Nanobody binding to a Pelagibacterium response regulator receiver

This site on a response regulator receiver from Pelagibacterium mixes greasy helical side chains with acidic ones, beside a stretch of strand. A binder has to cover the nonpolar surface without stranding polar groups away from water. All structures and binding effects described here are computed, and none is measured.

Target: MLQRKDAPLILVVEDEPLVRLDITLAMVDAGFSVIEVPDAEQAIELLETRGSIGLVFTDVELAGELNGFDLARTVKERWPHIPVLVTSGRAAPRADIADSFIPKPYDPNAVISQARALAA

Starting nanobody: EVQLVESGGGLVQPGRSLTLSCAASGFSFSTYAMGWYRQAPGKQRELVAAILGDETIYADSVKGRFTISRDNAKNSIYLQMNSLRPEDTALYYCAALSTSLETNRVYWGQGTQVTVSS

This is the structural model for those sequences.
Amino acid sequence: MLQRKDAPLILVVEDEPLVRLDITLAMVDAGFSVIEVPDAEQAIELLETRGSIGLVFTDVELAGELNGFDLARTVKERWPHIPVLVTSGRAAPRADIADSFIPKPYDPNAVISQARALAA
Amino acid sequence: EVQLVESGGGLVQPGRSLTLSCAASGFSFSTYAMGWYRQAPGKQRELVAAILGDETIYADSVKGRFTISRDNAKNSIYLQMNSLRPEDTALYYCAALSTSLETNRVYWGQGTQVTVSS
Repeated sequence: MLQRKDAPLILVVEDEPLVRLDITLAMVDAGFSVIEVPDAEQAIELLETRGSIGLVFTDVELAGELNGFDLARTVKERWPHIPVLVTSGRAAPRADIADSFIPKPYDPNAVISQARALAA
Repeated sequence: EVQLVESGGGLVQPGRSLTLSCAASGFSFSTYAMGWYRQAPGKQRELVAAILGDETIYADSVKGRFTISRDNAKNSIYLQMNSLRPEDTALYYCAALSTSLETNRVYWGQGTQVTVSS
């Protein structure tokens, strides 16, 4: 936490390309490093091959076989040190699945604020 | 090292067209996503159109009316805006986002004003 060069690496999981690009740009502009993927399956592949991911931000409504709740559960089970921030237009998940929840439509600044708090 | 210079904004009547240009320098074009954002007074900045490699993406509000394109020889992107409406009035920004494995830098132009009014 003493150096800005160690900015947290955020995994952004969002299947809509325009939404994914927009939140990625906002987070990078705020000082984060970001890897973006379109679905939970690719997110899990990255988590299995990379050791540096500091937070997962995922939409619940994803196009693949797994949704964002499935992803959050998998992260909690296999990488419990990585916080998960979830967004959805539906009701918030149970607290044992996600570390924080942002309802849609969201303000990118709210996502940034939560990411700073969780990845600290 | 990265510079983005926009041009082409102005005052036009509804239904008319404008072309915005963004000249980029200081980077390899293939390693950046390029895009146009806009911000109207009192509103949040929104992505209008983007290009990465051969893929283009448009906001629903401009789909069918706006076209983003790229000219590699001039290291430039363009936004052709047709059938302009008063709600398209905004400050339009060019942005470049690194597409390396870890995305960690955004560059912005200064913005060019588009005003659509009778």

Numbering runs sequentially along each chain, not by an antibody scheme. Initially, the binder's Y37, L97, V106 and W108 surround target L25, and its E102 forms a salt bridge with target R50. Each design mutates the best design so far and is compared with it.

Say we engineer I57W, T103M and N104W into the binder. Is the prediction a gain, a loss or no real change? A large loss. Originally, I57 in CDR2 rests on target L18, while in CDR3, T103 grazes target V34 and N104 meets target S33. The mutant has no reliable placement. Bulk may be responsible, but no single mutation can be blamed.

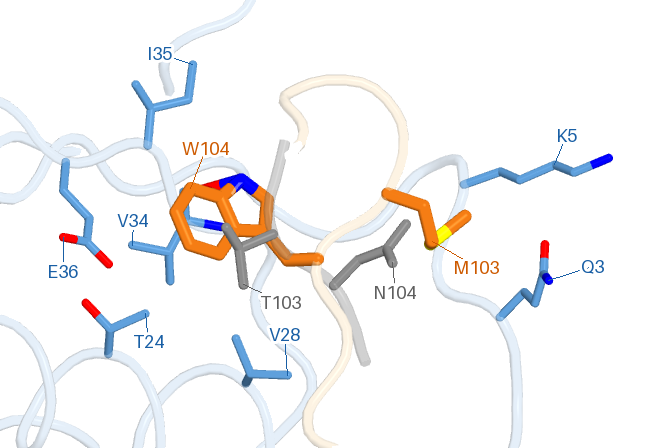
N104W and T103M near target V28, V34 and E36, with old side chains gray, new ones orange and target residues blue. These views use one predicted model apiece and draw its polar contacts as dashes; a bond that most other predictions lack is treated as absent in the text.

Does N104S make this a better binder in the model? No, a worse one. Asparagine lies against target S33, and with serine no convincing complex emerges, perhaps because the shorter side chain cannot reach the strand.

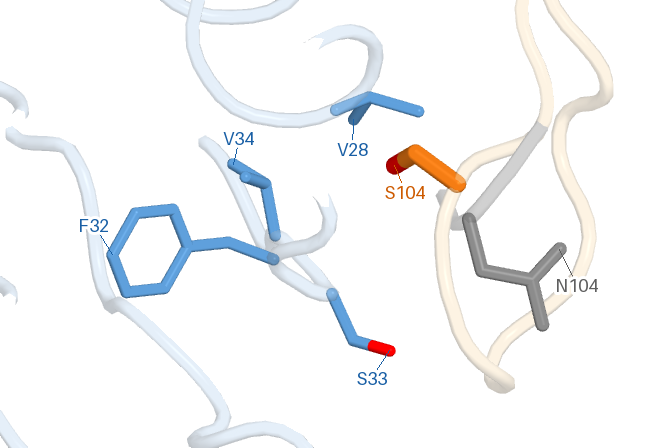
N104S, overlaid on the earlier pose, with target V28, S33 and V34.

Is T103Y predicted to strengthen or weaken binding? To strengthen it greatly, and it is carried forward. Threonine only brushes target V34, and tyrosine makes no lasting target contact, so the contacts do not explain the gain.

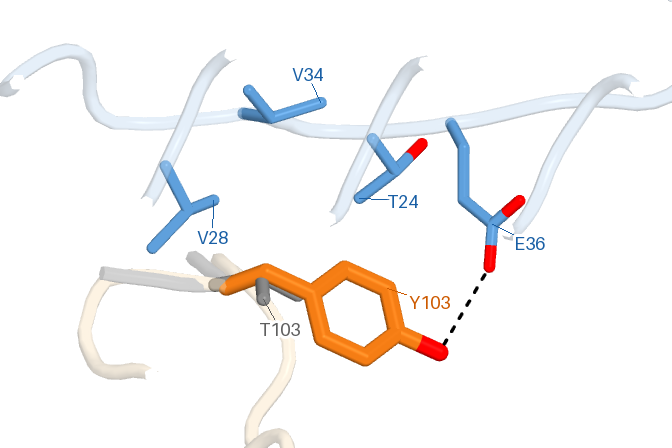
T103Y with target T24, V28, V34 and E36.

Say we introduce Y58N in CDR2. Gain, loss or no real change in predicted binding? No real change, so Y58 stays. Both side chains just skim target L18. Binder L52 picks up contacts with target P17 and L21, without evident benefit.

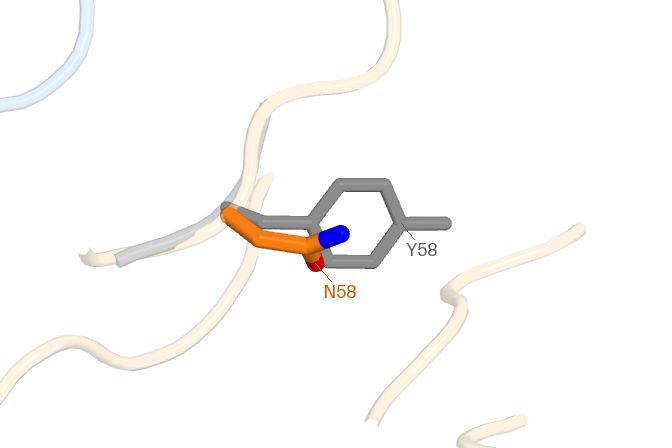
A close-up of Y58N.

Do L101D, Y103L and N104H together improve predicted binding? No, they make it much worse. In CDR3, position 101 loses its light touch on target I35 and R50, 103 remains unengaged, and H104 meets target E36. The binder shifts, gaining some contacts but pulling its L47 off target L18 and L21 and its I57 off target P17. That lost nonpolar packing may be the cost.

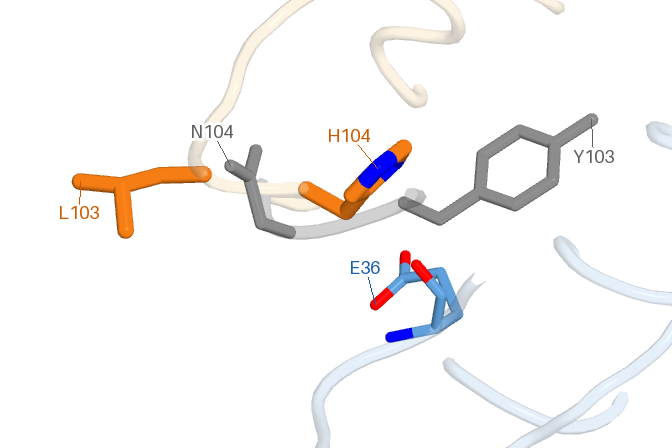
N104H and Y103L by target E36, with the old binder overlaid on the new pose.

Is Y58I expected to strengthen or weaken binding? Neither, and it is not kept. The faint contact with target L18 disappears, again suggesting that position 58 contributes little.

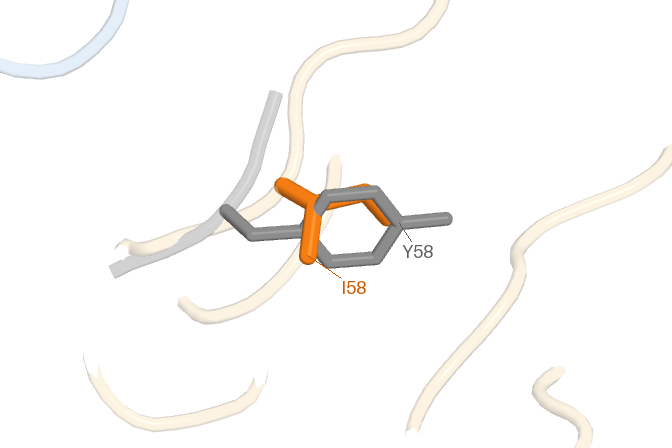
A close-up of Y58I.

Suppose we make V106G in CDR3. Does the model show a gain, a loss or little change? A large loss. Valine nestles against target L25 and V28, whereas the glycine design finds no dependable fit. Removing the side chain probably uncovers this greasy patch and loosens the loop.

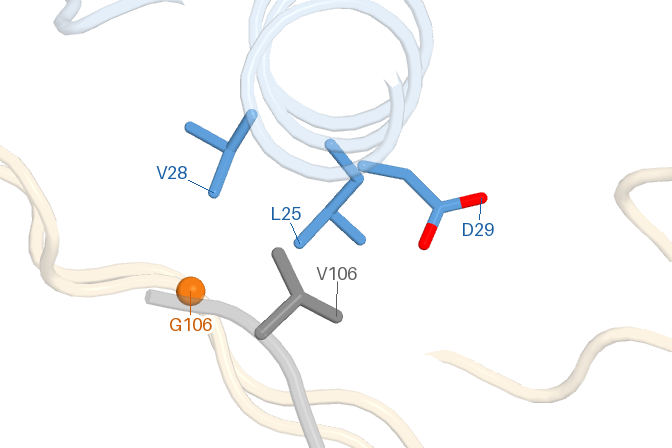
V106G with target L25, V28 and D29.

Do L101I, Y103S and V106T make a better predicted binder? No, a far worse one. L101 grazes target I35 and R50, Y103 has no regular partner, and V106 covers target L25 and V28. Once they change, the binding mode is uncertain. Threonine's hydroxyl may suit that nonpolar patch poorly, though its effect is not isolated.

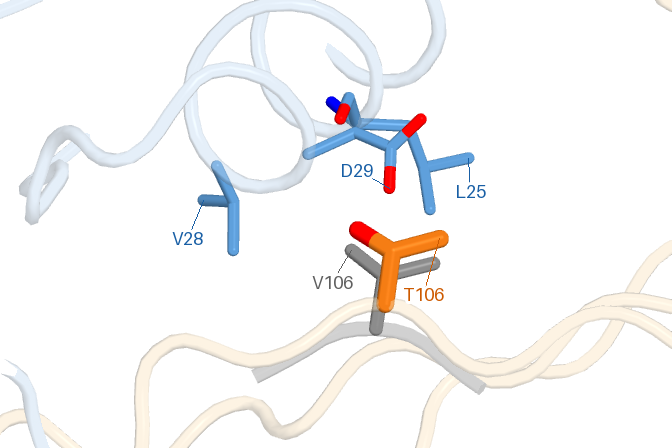
V106T, overlaid on the earlier pose, with target L25, V28 and D29.

Is N104Y predicted to tighten or loosen binding? To loosen it greatly. Asparagine here lightly touches target R4, V28 and S33, and the tyrosine design cannot be placed reliably. A rigid ring may fit badly beside the strand.

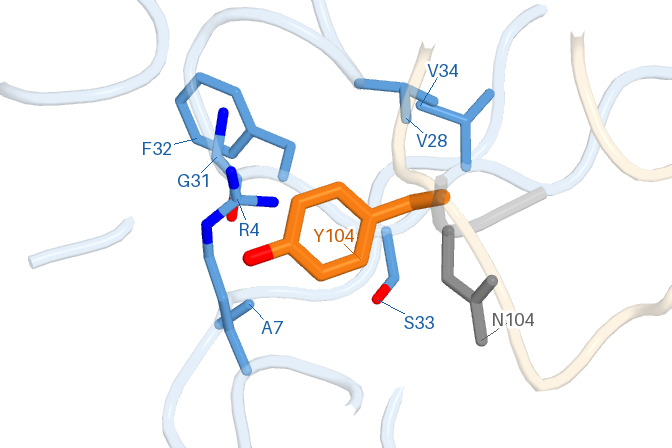
N104Y, overlaid on the earlier pose, with target R4, V28 and S33.

Say we put L97F into CDR3. Gain, loss or no real change in computed binding? A large loss. Leucine sits against target L25 and V28, while phenylalanine leaves the complex poorly defined. Both are hydrophobic, so shape or size probably matters here.

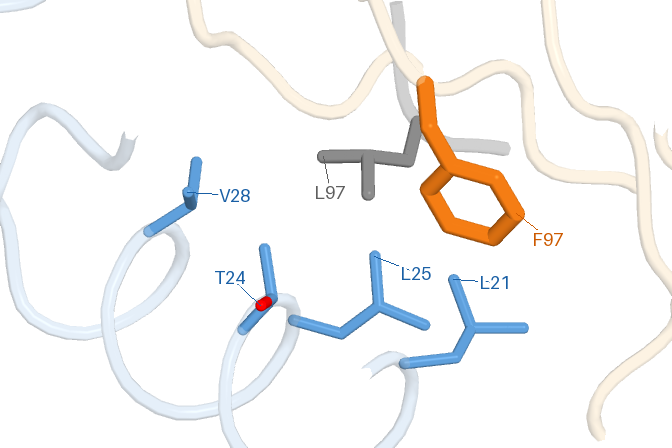
L97F with target L21, T24, L25 and V28.

Does N104S improve modelled binding with Y103 present? No, it makes it far worse. Asparagine's glancing contacts with target R4, V28 and S33 give way to an uncertain arrangement. Shortening this side chain is unfavorable in both backgrounds.

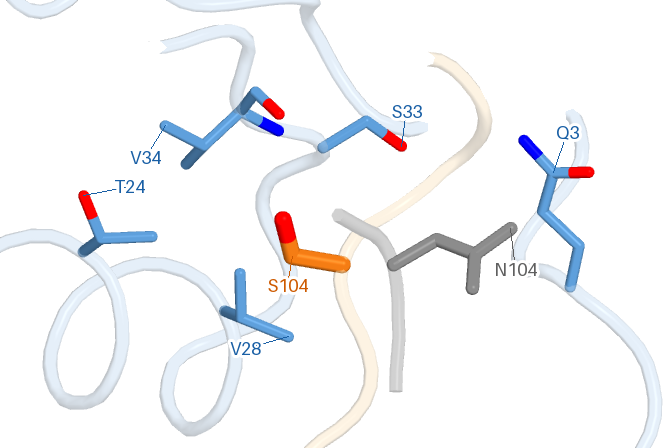
N104S, overlaid on the earlier pose, with target Q3, V28, S33 and V34.

Is E55S in CDR2 predicted to strengthen or weaken binding? To weaken it sharply. Glutamate hardly reaches target P17, while serine meets target L25 in a shifted complex where binder L97 loses target V28. The new contact apparently fails to pay for the rearrangement.

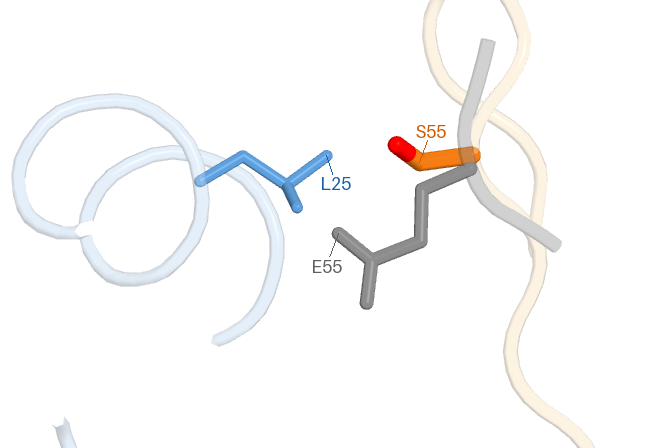
E55S by target L25, with the old binder overlaid on the new pose.

Suppose we introduce V106P. Is a gain, a loss or little change predicted? A large loss. Proline keeps target L25 but gives up target V28. The binder moves, and its L52 meets target P17 and L18 as its L47 and I57 lose contacts there. Proline's constrained backbone may reshape CDR3.

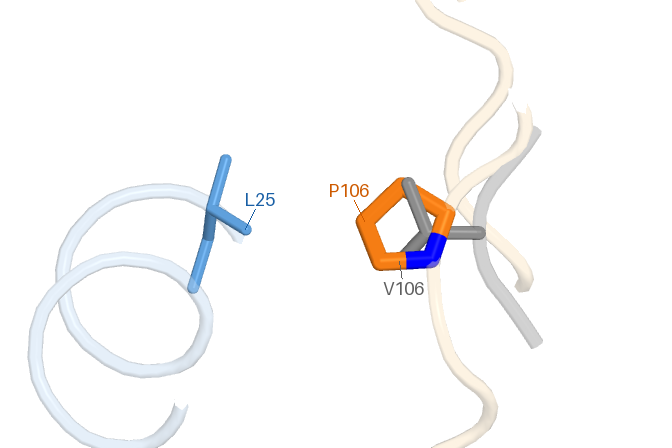
V106P by target L25, with the old binder overlaid on the new pose.

Does N104Q make a better binder in the model? Yes, and it joins Y103 in the best design so far. Where asparagine only skims the surface, glutamine presses against target V28 and V34 and hydrogen-bonds to the V34 backbone. Its extra methylene plausibly brings the amide within reach of the strand without a ring's bulk.

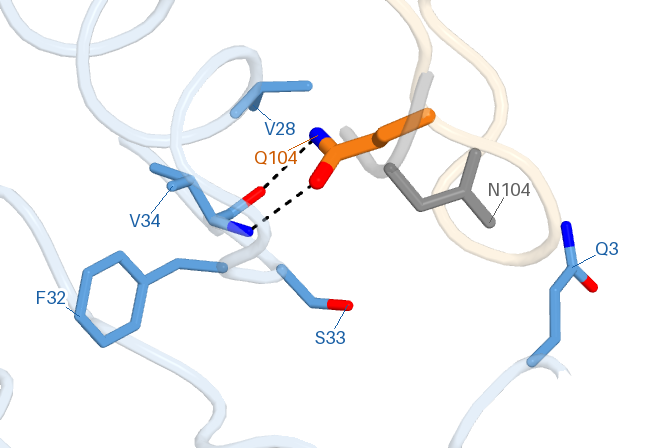
N104Q with target V28, S33 and V34.

Are I57G, L97M and Q104I together expected to strengthen or weaken binding? To weaken it greatly. Beforehand, I57 covers target P17 and L18, L97 covers target L25 and V28, and Q104 bonds to target V34. Afterward, no trustworthy fit appears. Glycine offers little packing and isoleucine's side chain cannot hydrogen-bond, but the individual costs are unknown.

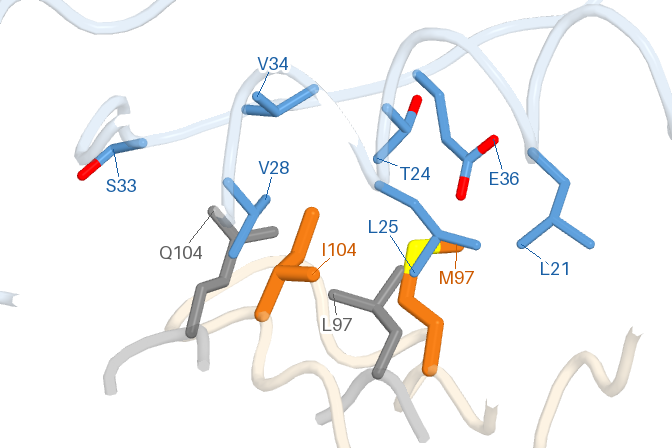
Q104I and L97M with target L25, V28 and V34.

Say we engineer E102N into CDR3. Gain, loss or no real change in predicted binding? A large loss. In the best design so far, E102 has no persistent target contact. Asparagine hydrogen-bonds to target R50, yet binder L97 loses target V28. The lost packing or negative charge may outweigh the new bond.

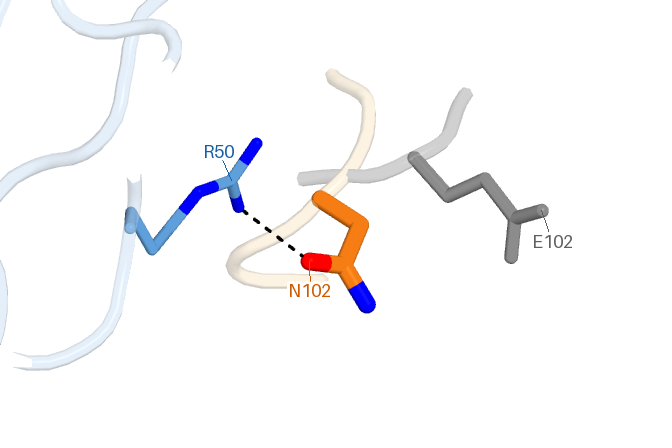
E102N by target R50, with the old binder overlaid on the new pose.

Do L101K, Y103A and R105D in CDR3 improve computed binding? No, they worsen it. L101 now lies against target I35, a contact that lysine fails to keep. A103 brushes target R4, and position 105 grazes target V28 either way. Losing leucine's nonpolar contact may contribute, although the mutations cannot be separated.

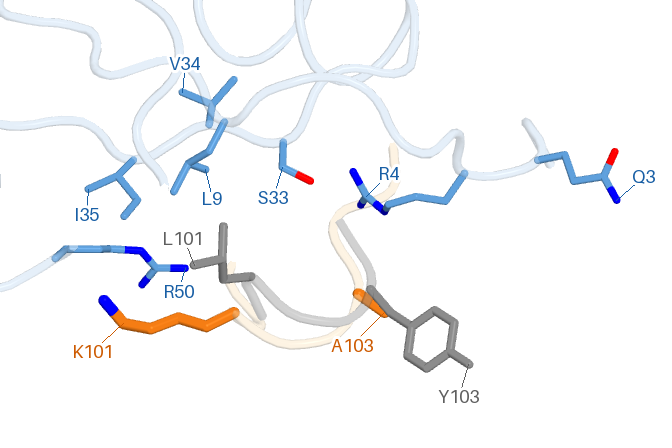
L101K and Y103A with target R4, I35 and R50.

Are I57H, A96W and Y103T together predicted to strengthen or weaken binding? To strengthen it, and all are kept. Histidine covers target P17 and L18 as isoleucine does, while CDR3 positions 96 and 103 have no stable target contact before or after. Elsewhere, binder Y32 gains packing and a hydrogen bond with target E36, and binder R45 forms a salt bridge with target D22. The benefit may be indirect, and no single mutation earns the credit.

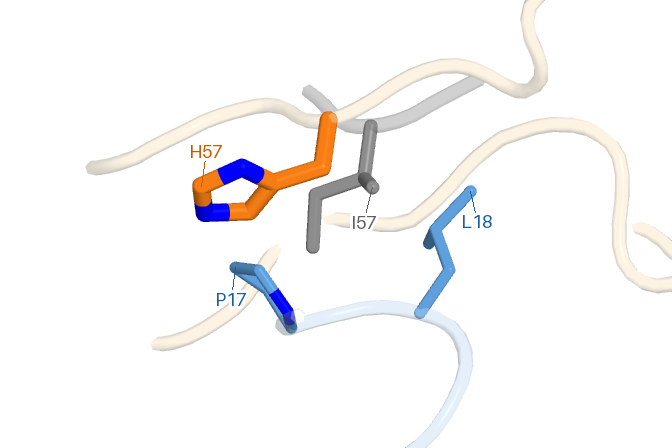
I57H with target P17 and L18.

This last design is the best overall, with far better predicted binding than the start. It carries I57H, A96W and N104Q, with position 103 back to threonine.

Final nanobody: EVQLVESGGGLVQPGRSLTLSCAASGFSFSTYAMGWYRQAPGKQRELVAAILGDETHYADSVKGRFTISRDNAKNSIYLQMNSLRPEDTALYYCAWLSTSLETQRVYWGQGTQVTVSS

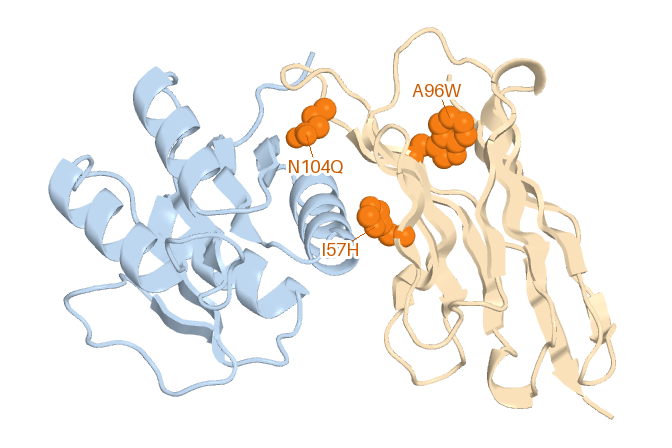
The final complex, with the target pale blue, the binder pale orange and side chains that differ from the start as orange spheres.

For this target, the predictions favor closely fitted nonpolar cover over the helix. Binder L97 and V106 cover target L25 and V28, while binder A33, L47 and L52 gather around target L21. Histidine or isoleucine at binder position 57 covers target P17 and L18. Along the strands, the favored binder residues are leucine at 101, against target L9, S33 and I35, and glutamine at 104, reaching the target V34 backbone. The target's acids take polar partners: binder Y37 and R45 for D22, binder W108 for D29, and binder Y32 for E36.

Binder position 58 appears tolerant. The predictions argue against phenylalanine at 97, glycine or proline at 106, serine or aromatic rings at 104, and the mutations E55S and E102N. They also discourage trading established packing on the helix for new contacts elsewhere.